Designing an antibody Fv against a PEGA domain-containing protein

The target is a PEGA domain-containing protein from unclassified Acidobacteriota, possibly just one domain of it: MKLSPRLALAVLPALVLAVGGCRQHAWDGECDAVVLNTSQCAVTVFVDGWEAVTVEPDRTRTVDNIGSGRHILESKDPTGRLLERRYIELRGGEDYYWHIDSCAPQ

The binding site is a set of strands and neighbouring loops that offers acidic side chains, exposed arginines and a patch of hydrophobic and aromatic residues.

The binder starts as this antibody Fv: VH: EVQLQQSGPELEKPGASVKISCMASGYTSTKYDINWVKQSNGKSLEWIGNIRFSSGRTRYNQKFKDKATLTVDKSSSTAYMQLKSLTSEDSAVYYCARYLRSSTSDDDDEYWGQGTSVTVSS VL: DIVMTQSPATLSVTPGDRVSLSCRASQSIGLLLHWYQQKSHESPRLLIKYGKTSGIPSRFSGSGSGSDFTLSINSVEPEDVGVYYCQNVGNRVYTFGSGTKLEIK

This is the structural model for those sequences.
């Protein structure tokens, strides 16, 4: 009886699930968030609770070096009202692009 | 007033290495990326990679990751690109270009070096 | 990699014409596209950043998002002769299009 077919089947499901395998480690680098504001108001962006950048109407700003992994991004209007909260996950070397086109709470 | 000054033309033999410099002047911020671009035969443009001046973080086009090495020297405000194992296919004009990328600056500014011609003969 | 396809390859025009240059991405890049002008024997120059609608000088304008982009020149001047490139700036590899050569008849 060949043991390899059963071992191969068990290994194959694990290999298919290895979406987080060696390739993820090779990509572990710093990430940026690029905020494109096409709305009519200035928008202040928070990363993981920290104030990071204010982006004027029709401008683009970059938040450097936010690390890989999970982040909470928040946007607020000039009065401090929360407009949007996003939960994101970034692979290393991957940048997040946030197009903000509204001054209304989402 | 921001200028990127690249080193002069290079004539090299196959198998040699060359190191191209890109010196920034007129602006002292280190919160920018230096991009490197290859232009072959005066027409096709290829992005080689970039380096973040403040940290030395590099990102490469996979096509060039075994050909080019990007470094910075903060004390001289100079970025470098080394090309190794030169072949005739490496003959091109190479540009450096900078983007301002920081939480405190506008991303609208971009500046280009004058280009460095590399010719690989024989 | 995202392939950037520009058309036409060459555009012959008369001064004062309104012209449009096309750039298509092989997959969506949102607004994350630059336009460059390169005149003969010069470095490229940024015209349009991130799909902004106006460039410098203001006769240059950009439109489009996702995968289909247009650079417009509302009144071509003789000094506009050169090659125009689009570039994907939203993915890990910032690929250029093959360029559109603008020439005056």
């Amino acid at each position: 009886m060949k043991l390899s077919p059963r071992l191969a089947l068990a290994v194959l499901p694990a290999l298919v699930l290895a979406v987080g395998g060696c390739r993820q480690h090779a990509w572990d680098g710093e990430c940026d968030a690029v905020v494109l504001n096409t709305s009519q108001c200035a928008v202040t962006v928070f990363v993981d609770g920290w104030e990071a950048v204010t982006v004027e109407p029709d401008r683009t700003r970059t938040v450097d070096n936010i690390g890989s992994g999970r982040h909470i991004l928040e946007s607020k209007d000039p009065t401090g009202r929360l407009l949007e909260r996003r939960y994101i996950e970034l692979r290393g070397g991957e940048d997040y692009y946030w197009h903000i086109d509204s001054c209304a709470p989402q | 007033e921001v200028q990127l000054q690249q080193s002069g033309p290079e004539l090299e033999k196959p198998g040699a290495s060359v190191k191209i410099s890109c010196m920034a002047s007129g602006y002292t911020s280190t919160k920018y990326d230096i991009n490197w671009v290859k232009q072959s035969n005066g027409k096709s443009l290829e992005w080689i990679g970039n380096i973040r001046f403040s940290s030395g973080r590099t990102r490469y086009n996979q096509k060039f990751k075994d050909k080019a090495t990007l470094t910075v020297d903060k004390s001289s405000s100079t970025a470098y690109m080394q090309l190794k194992s030169l072949t005739s296919e490496d003959s091109a004009v190479y540009y450096c270009a900078r983007y301002l990328r920081s939480s405190t600056s506008d991303d609208d500014d971009e500046y280009w070096g004058q280009g460095t011609s590399v010719t690989v003969s024989s | 990699d995202i392939v950037m396809t520009q058309s036409p390859a060459t555009l012959s025009v008369t001064p004062g014409d309104r012209v449009s240059l096309s750039c298509r991405a092989s997959q969506s890049i949102g607004l994350l596209l630059h336009w460059y002008q390169q005149k003969s024997h010069e470095s490229p120059r940024l015209l349009i950043k991130y799909g902004k609608t106006s460039g410098i000088p203001s006769r240059f304008s950009g439109s489009g998002s996702g995968s289909d982009f247009t650079l417009s020149i509302n009144s071509v001047e003789p000094e506009d002769v050169g090659v125009y490139y689009c570039q994907n700036v939203g993915n890990r590899v910032y690929t250029f299009g093959s360029g559109t050569k603008l020439e005056i008849k």

All structures and binding effects described here are computed rather than measured. Numbering runs sequentially along each chain. Binder residues are marked VH or VL, and unmarked residues belong to the target.

Step 1 combines VH Thr58→Ile, VH Thr104→Glu and VH Ser105→Asp. Neither threonine has a steady target contact, while the serine's backbone hydrogen-bonds to Arg61. Do these substitutions weaken or strengthen the binder's grip?

Result: They strengthen the predicted grip and are carried forward. Both new CDR-H3 carboxylates only graze Arg61, which now bonds to the VH Ser103 backbone. VH Arg57 gains a bond to the Gly29 backbone, while VL Tyr50 leaves Leu36. Negative charge near an arginine may help, but no single substitution can be credited.

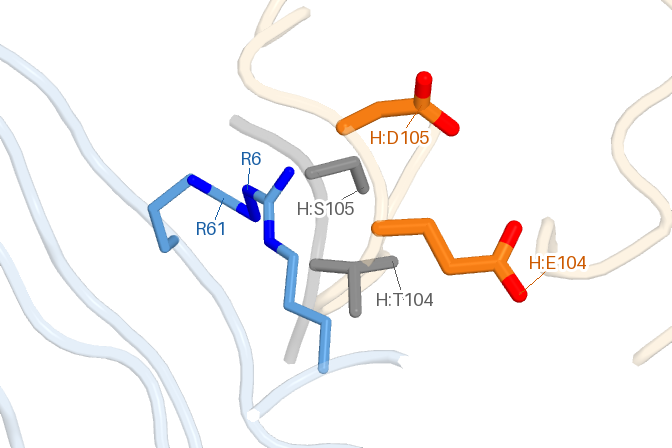
VH Ser105→Asp and VH Thr104→Glu with target Arg6 and Arg61, showing old side chains in gray, new ones in orange and target residues in blue. Here and below, any dashes link polar atoms that lie close in one sampled model; some don't hold up in repeat predictions, and the text doesn't count them.

Step 2 makes VL Tyr94→Phe in CDR-L3, where the tyrosine brushes Asp95. How does this variant bind compared with the best design so far?

Result: It is predicted to bind more weakly and is dropped. Phenylalanine makes no lasting contact, although VH Arg101 gains a hydrogen bond to Tyr97. The missing hydroxyl probably suits the polar surroundings of Asp95.

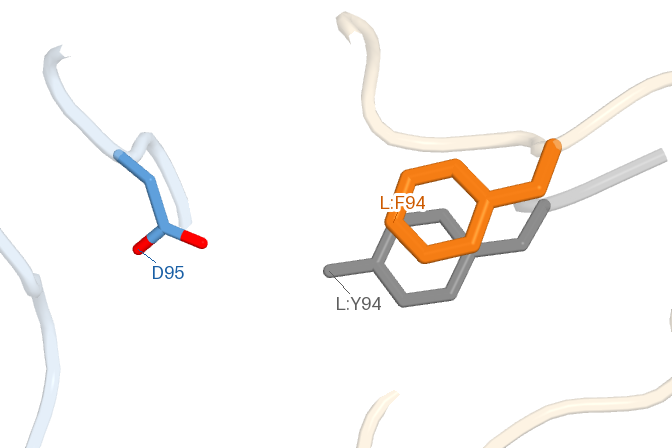
VL Tyr94→Phe with target Asp95.

Step 3 makes VL Thr53→Phe in CDR-L2, where the threonine has no regular target partner. After this substitution, how well does the binder bind?

Result: Better than before, by prediction, and the phenylalanine stays. Its ring lies against Leu36, Thr38, Asp58, Arg59 and Thr60. VL Tyr50 returns to Leu36, and VL Lys49 hydrogen-bonds to Thr60. The larger side chain probably buries surface that threonine cannot reach.

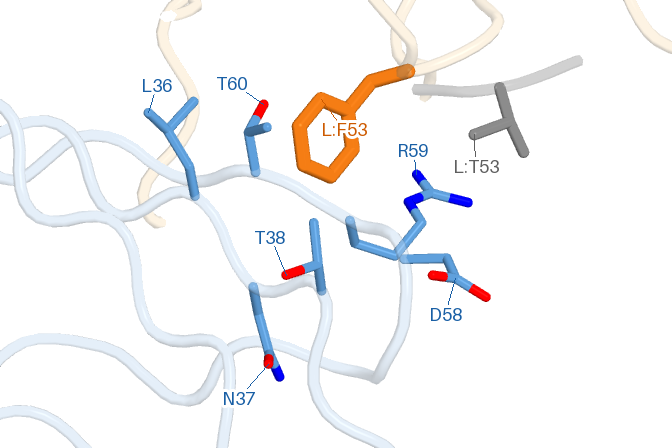
VL Thr53→Phe with target Leu36 to Thr38 and Asp58 to Thr60.

Step 4 combines VH Ser29→Phe, VH Phe53→Pro, VH Tyr99→Asp and VL Leu33→Val, all at CDR positions without steady target contacts. Is this set deleterious to binding?

Result: No, it is computed to be advantageous, and all four are kept. None of the new residues engages the target. However, VH Arg101 settles against Val34 and Thr62, and VH Asp107 pairs its backbone with that of Thr60. The VH Ser103 bond to Arg61 and the VH Asp108 salt bridge to target Arg59 disappear. The benefit may come indirectly through loop shape, with no one substitution isolated.

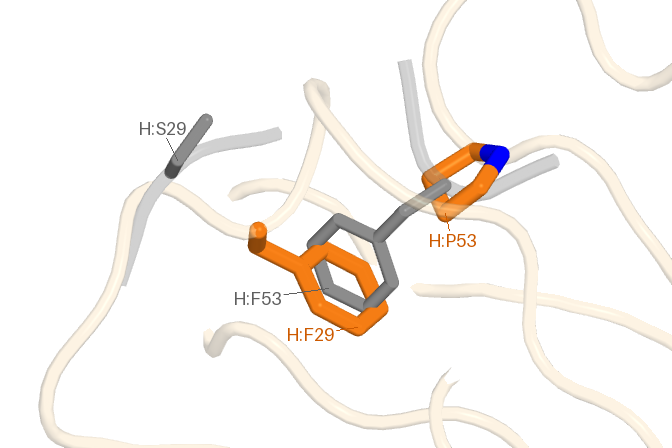
VH Ser29→Phe and VH Phe53→Pro, with no target residue near enough to draw.

Step 5 makes VL Val89→Leu in CDR-L3, where the valine's backbone hydrogen-bonds to Tyr97. Does this render the binder less effective?

Result: No, it is modelled as about equally effective, and valine remains. Leucine only skims Tyr97, and the contacts do not explain why losing the bond costs so little.

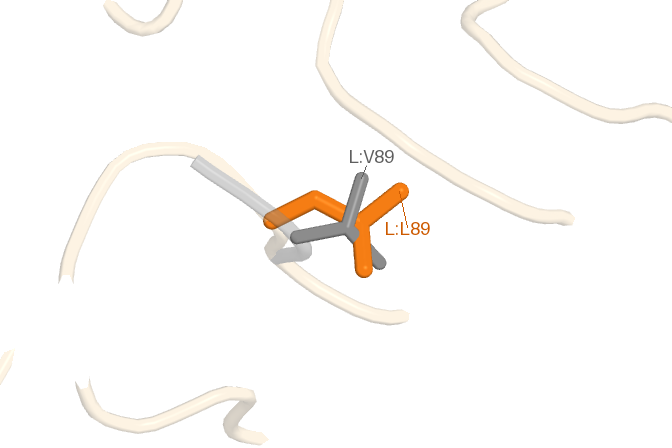
VL Val89→Leu, with no target residue near enough to draw.

Step 6 combines VH Asp107→Asn, VL Tyr50→Leu and VL Phe53→Tyr. The aspartate hydrogen-bonds to Thr60 and Thr62, the tyrosine rests on Val34, Leu36 and Thr60, and the phenylalanine covers Leu36 to Thr38 and Asp58 to Thr60. Does the grip weaken or strengthen?

Result: The predicted grip weakens greatly, and the set is discarded. The binder shifts, VH Asn107 and VL Tyr53 lose steady contact, and VL Leu50 keeps only Leu36. New contacts from VL Lys52 to Asp58 do not compensate. These positions may demand a precise fit, though their effects cannot be separated.

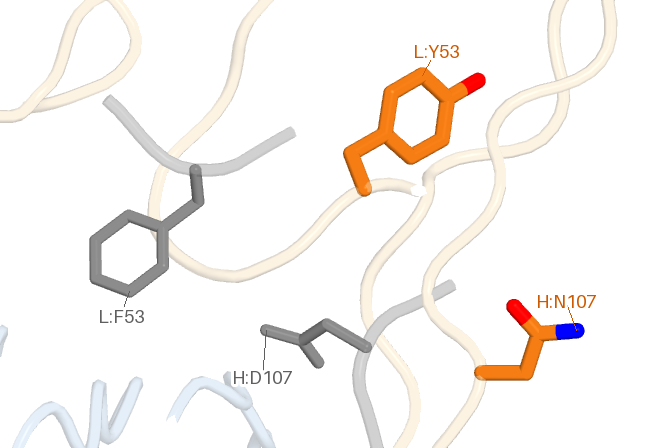
VH Asp107→Asn and VL Phe53→Tyr, with no target residue drawn.

Step 7 makes VH Arg101→Tyr in CDR-H3. The arginine forms salt bridges with Asp32 and Asp95, hydrogen-bonds to Tyr97 and leans on Val34 and Thr62. How does the variant compare with the best design so far?

Result: It is expected to bind far more weakly, so arginine stays. Tyrosine touches Thr60 and Thr62 but cannot form salt bridges, and VH Asp107 loses its bonds to Thr60. VH Asp33 also sits near the like-charged Asp32. Losing positive charge here is the likely cause.

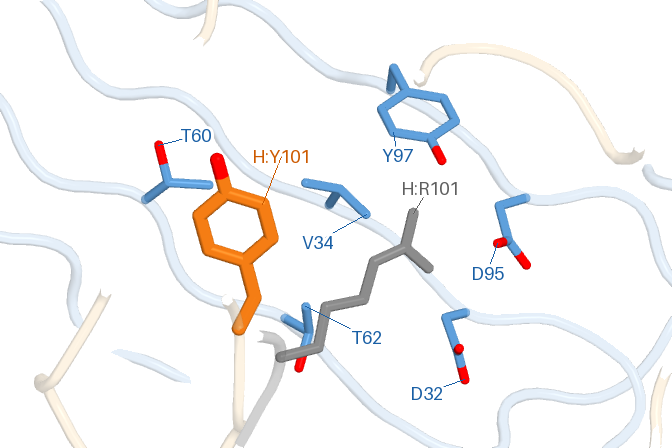
VH Arg101→Tyr with target Asp32, Val34, Thr60, Thr62, Asp95 and Tyr97.

Step 8 makes VH Arg57→Lys in CDR-H2. The arginine forms a salt bridge with Asp32 and bonds to the Gly29 backbone. How well does the binder bind afterwards?

Result: Far less well in the model, and lysine is rejected. It keeps the Gly29 bond but misses Asp32, and the salt bridges from VH Arg52 to Asp64 and VH Asp106 to Arg61 also go. Charge alone seems insufficient without arginine's reach and broad guanidinium group.

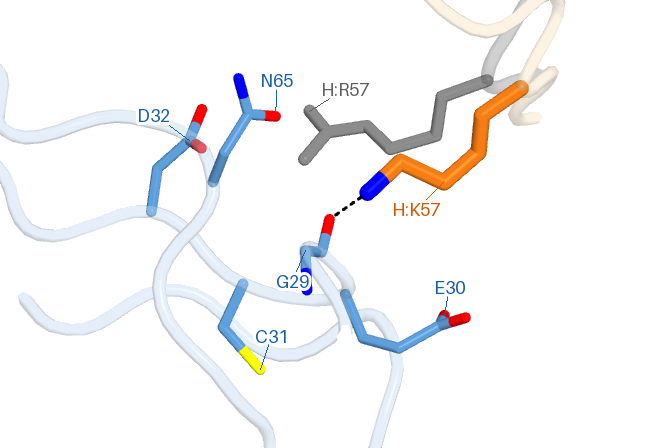
VH Arg57→Lys with target Gly29 to Asp32 and Asn65.

Step 9 makes VH Arg101→Leu, replacing the residue that bridges Asp32 and Asp95 while lying against Val34 and Thr62. Is this deleterious to binding?

Result: Yes, it is predicted to be strongly deleterious and is not kept. Leucine preserves the packing but none of the polar bonds, and VH Asp107 loses backbone bonds with Thr60 and Thr62. As with tyrosine, packing apparently cannot replace the charged group.

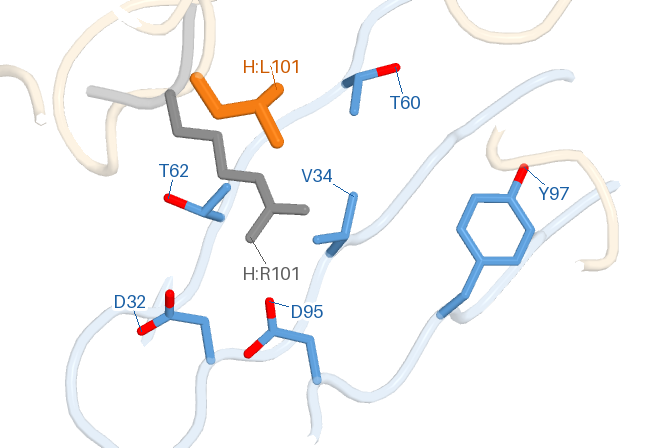
VH Arg101→Leu with target Asp32, Val34, Thr62 and Asp95.

Step 10 combines VH Arg52→Leu, VH Arg59→Ile, VH Arg101→Ser and VH Ser102→Asn. Between them, the arginines pair with Asp32, Asp64 and Asp95, while the VH Ser102 backbone bonds to Lys2. Does this render the binder less effective?

Result: Yes, far less effective by prediction, and the set is dropped. The binder cannot be placed reliably, so its contacts are unknown. Removing so much positive charge opposite the aspartates is a plausible cause.

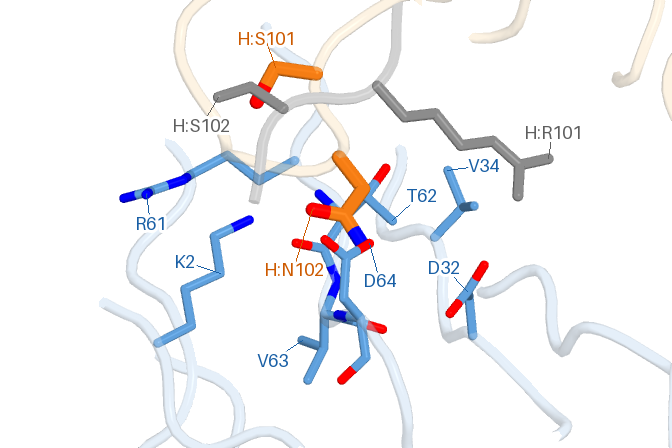
VH Arg101→Ser and VH Ser102→Asn overlaid on the earlier pose, with target Lys2, Asp32, Val34 and Arg61 to Asp64.

Step 11 combines VH Arg57→Tyr, VH Arg101→Thr and VL Leu32→Met. Both arginines pair with Asp32, and the CDR-L1 leucine rests against Tyr97. Do these substitutions weaken or strengthen the grip?

Result: They sharply weaken the computed grip and are set aside. No trustworthy bound arrangement emerges. The earlier single substitutions point to the lost arginines, while the methionine's effect is unknown.

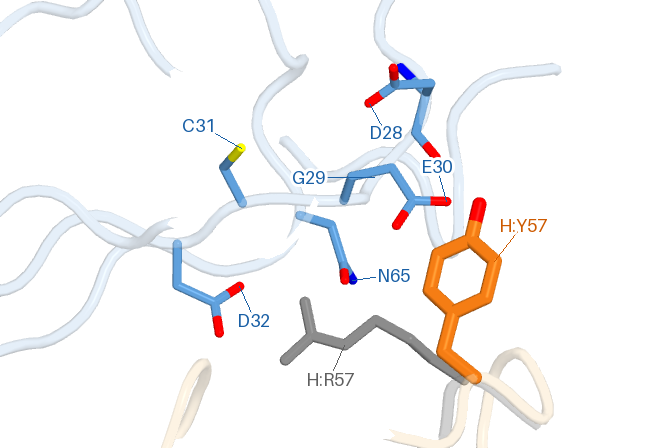
VH Arg57→Tyr overlaid on the earlier pose, with target Asp28 to Asp32 and Asn65.

Step 12 makes VH Arg57→Glu, replacing the partner of Gly29 and Asp32. How does this variant bind relative to the best design so far?

Result: It is predicted to bind much more weakly and is discarded. Its position is too uncertain to assign contacts. Glutamate cannot pair with Asp32 and is probably repelled by this acidic stretch.

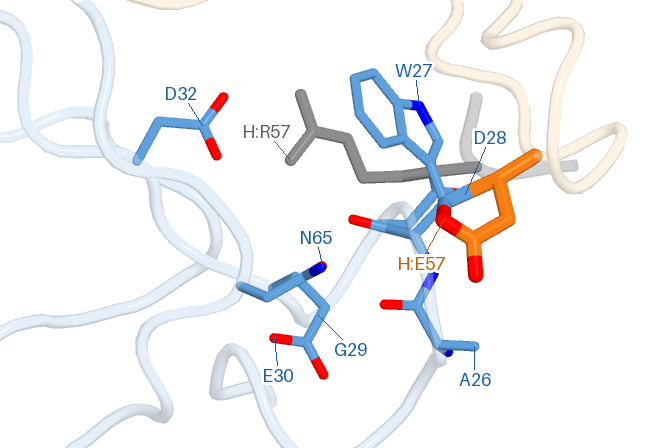
VH Arg57→Glu with target Asp28, Gly29, Glu30 and Asp32.

Step 13 combines VH Glu104→Tyr, VL Leu31→Phe and VL Tyr50→Trp. The glutamate's backbone bonds to Arg61, the leucine touches Leu36 and His99, and VL Tyr50 touches Val34, Leu36 and Thr60. How well does the binder bind now?

Result: Less well than before in the model, so none is retained. VL Phe31 and VL Trp50 keep the old partners, the latter adding Tyr97, while VH Tyr104 only grazes Arg61. VH Arg101 loses its Asp32 salt bridge and its packing, suggesting that the added bulk displaces CDR-H3.

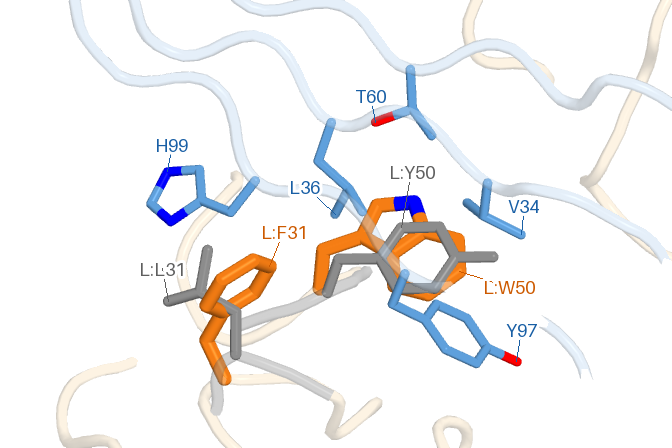
VL Tyr50→Trp and VL Leu31→Phe with target Val34, Leu36, Thr60, Tyr97 and His99.

Step 14 makes VL Lys49→Thr, at a framework position in light contact with Thr60. Is it deleterious to binding?

Result: Yes, it is computed to be deleterious, and lysine stays. Threonine has no steady contact, and VH Asp107 loses interactions with Thr60, Arg61 and Thr62. The lysine may help hold that aspartate in place.

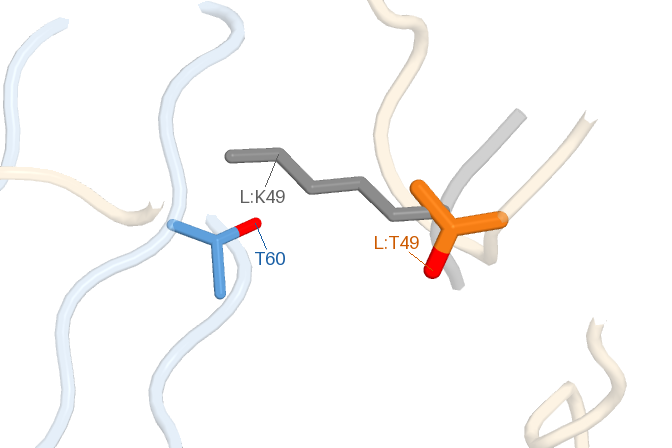
VL Lys49→Thr with target Thr60.

Step 15 makes VH Glu104→Thr, restoring the starting residue where the backbone bonds to Arg61. Does this render the binder less effective?

Result: No, predicted binding is about the same, and glutamate remains. Threonine makes the same backbone bond. Charge here seems dispensable, hinting that the gain in step 1 comes from the other substitutions, although the background has since changed.

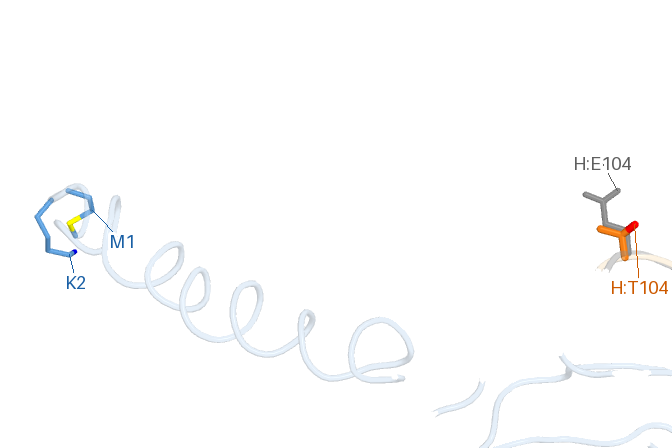
VH Glu104→Thr with target Met1 and Lys2.

Step 16 combines VH Ser103→Asp, VH Glu104→Trp, VL Gly90→Glu and VL Arg92→Tyr. The old VH residues bond through their backbones to Lys2 and Arg61, respectively. In CDR-L3, the glycine skims Tyr97, and the arginine bonds to the Gly92 backbone and touches Gly93. Does the grip weaken or strengthen?

Result: The modelled grip weakens greatly, and the set is rejected. In a shifted pose, VH Asp103 meets Arg61, VH Trp104 only brushes it, VL Glu90 meets Tyr97 and VL Tyr92 keeps just Gly93. VH Asp106 loses its Arg61 salt bridge, and VL Lys52 approaches the like-charged target Arg59. Poorer charge pairing may be responsible, but no substitution can be singled out.

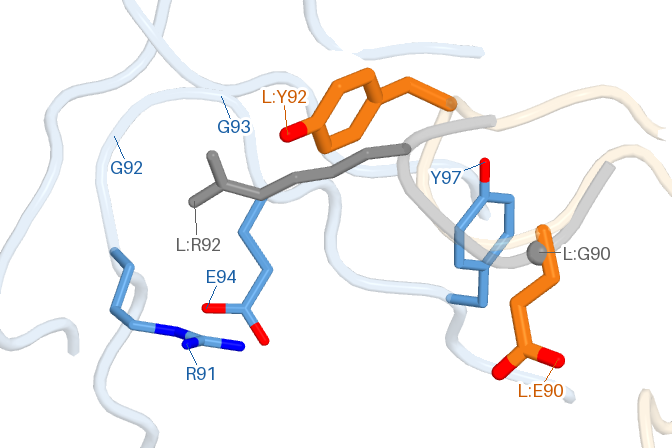
VL Arg92→Tyr and VL Gly90→Glu with target Arg91 to Glu94 and Tyr97.

The best design overall is the one from step 4: VH: EVQLQQSGPELEKPGASVKISCMASGYTFTKYDINWVKQSNGKSLEWIGNIRPSSGRIRYNQKFKDKATLTVDKSSSTAYMQLKSLTSEDSAVYYCARDLRSSEDDDDDEYWGQGTSVTVSS VL: DIVMTQSPATLSVTPGDRVSLSCRASQSIGLLVHWYQQKSHESPRLLIKYGKFSGIPSRFSGSGSGSDFTLSINSVEPEDVGVYYCQNVGNRVYTFGSGTKLEIK

It carries VH Ser29→Phe, VH Phe53→Pro, VH Thr58→Ile, VH Tyr99→Asp, VH Thr104→Glu, VH Ser105→Asp, VL Leu33→Val and VL Thr53→Phe. It is predicted to bind far better than the starting design, with a confidently modelled interface.

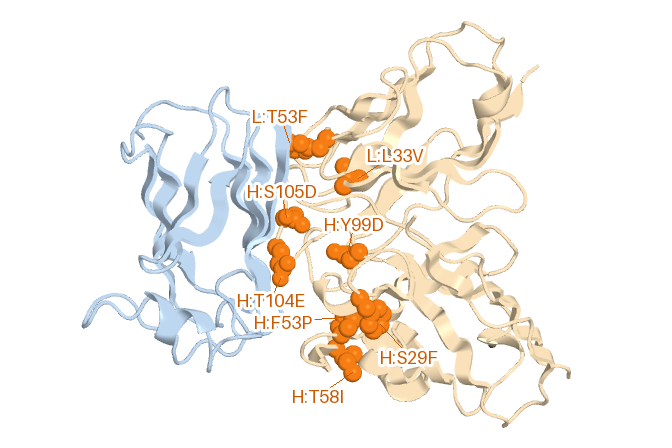
The final complex, with the target pale blue, the binder pale orange and side chains that differ from the start as orange spheres.

Against this target, the predictions favor arginines facing Asp32, Asp64 and Asp95. The evidence is firmest at VH 57, where even lysine falls short, and at VH 101. VH Arg52 and VH Arg59 join the same network but are tested only in combination. Along target Arg59 to Thr62, the models favor aspartates, with VH Asp106 making salt bridges and VH Asp107 making hydrogen bonds, apparently supported by VL Lys49.

Around Leu36 and Tyr97, the predictions favor hydrophobic and aromatic packing, most clearly from VL Phe53, alongside VL Leu31, VL Leu32 and VL Tyr50. They prefer tyrosine to phenylalanine at VL 94, and tolerate valine or leucine at VL 89 and glutamate or threonine at VH 104. They argue against removing or reversing the positive charges opposite the target's aspartates, and against enlarging several interface residues at once at the expense of salt bridges.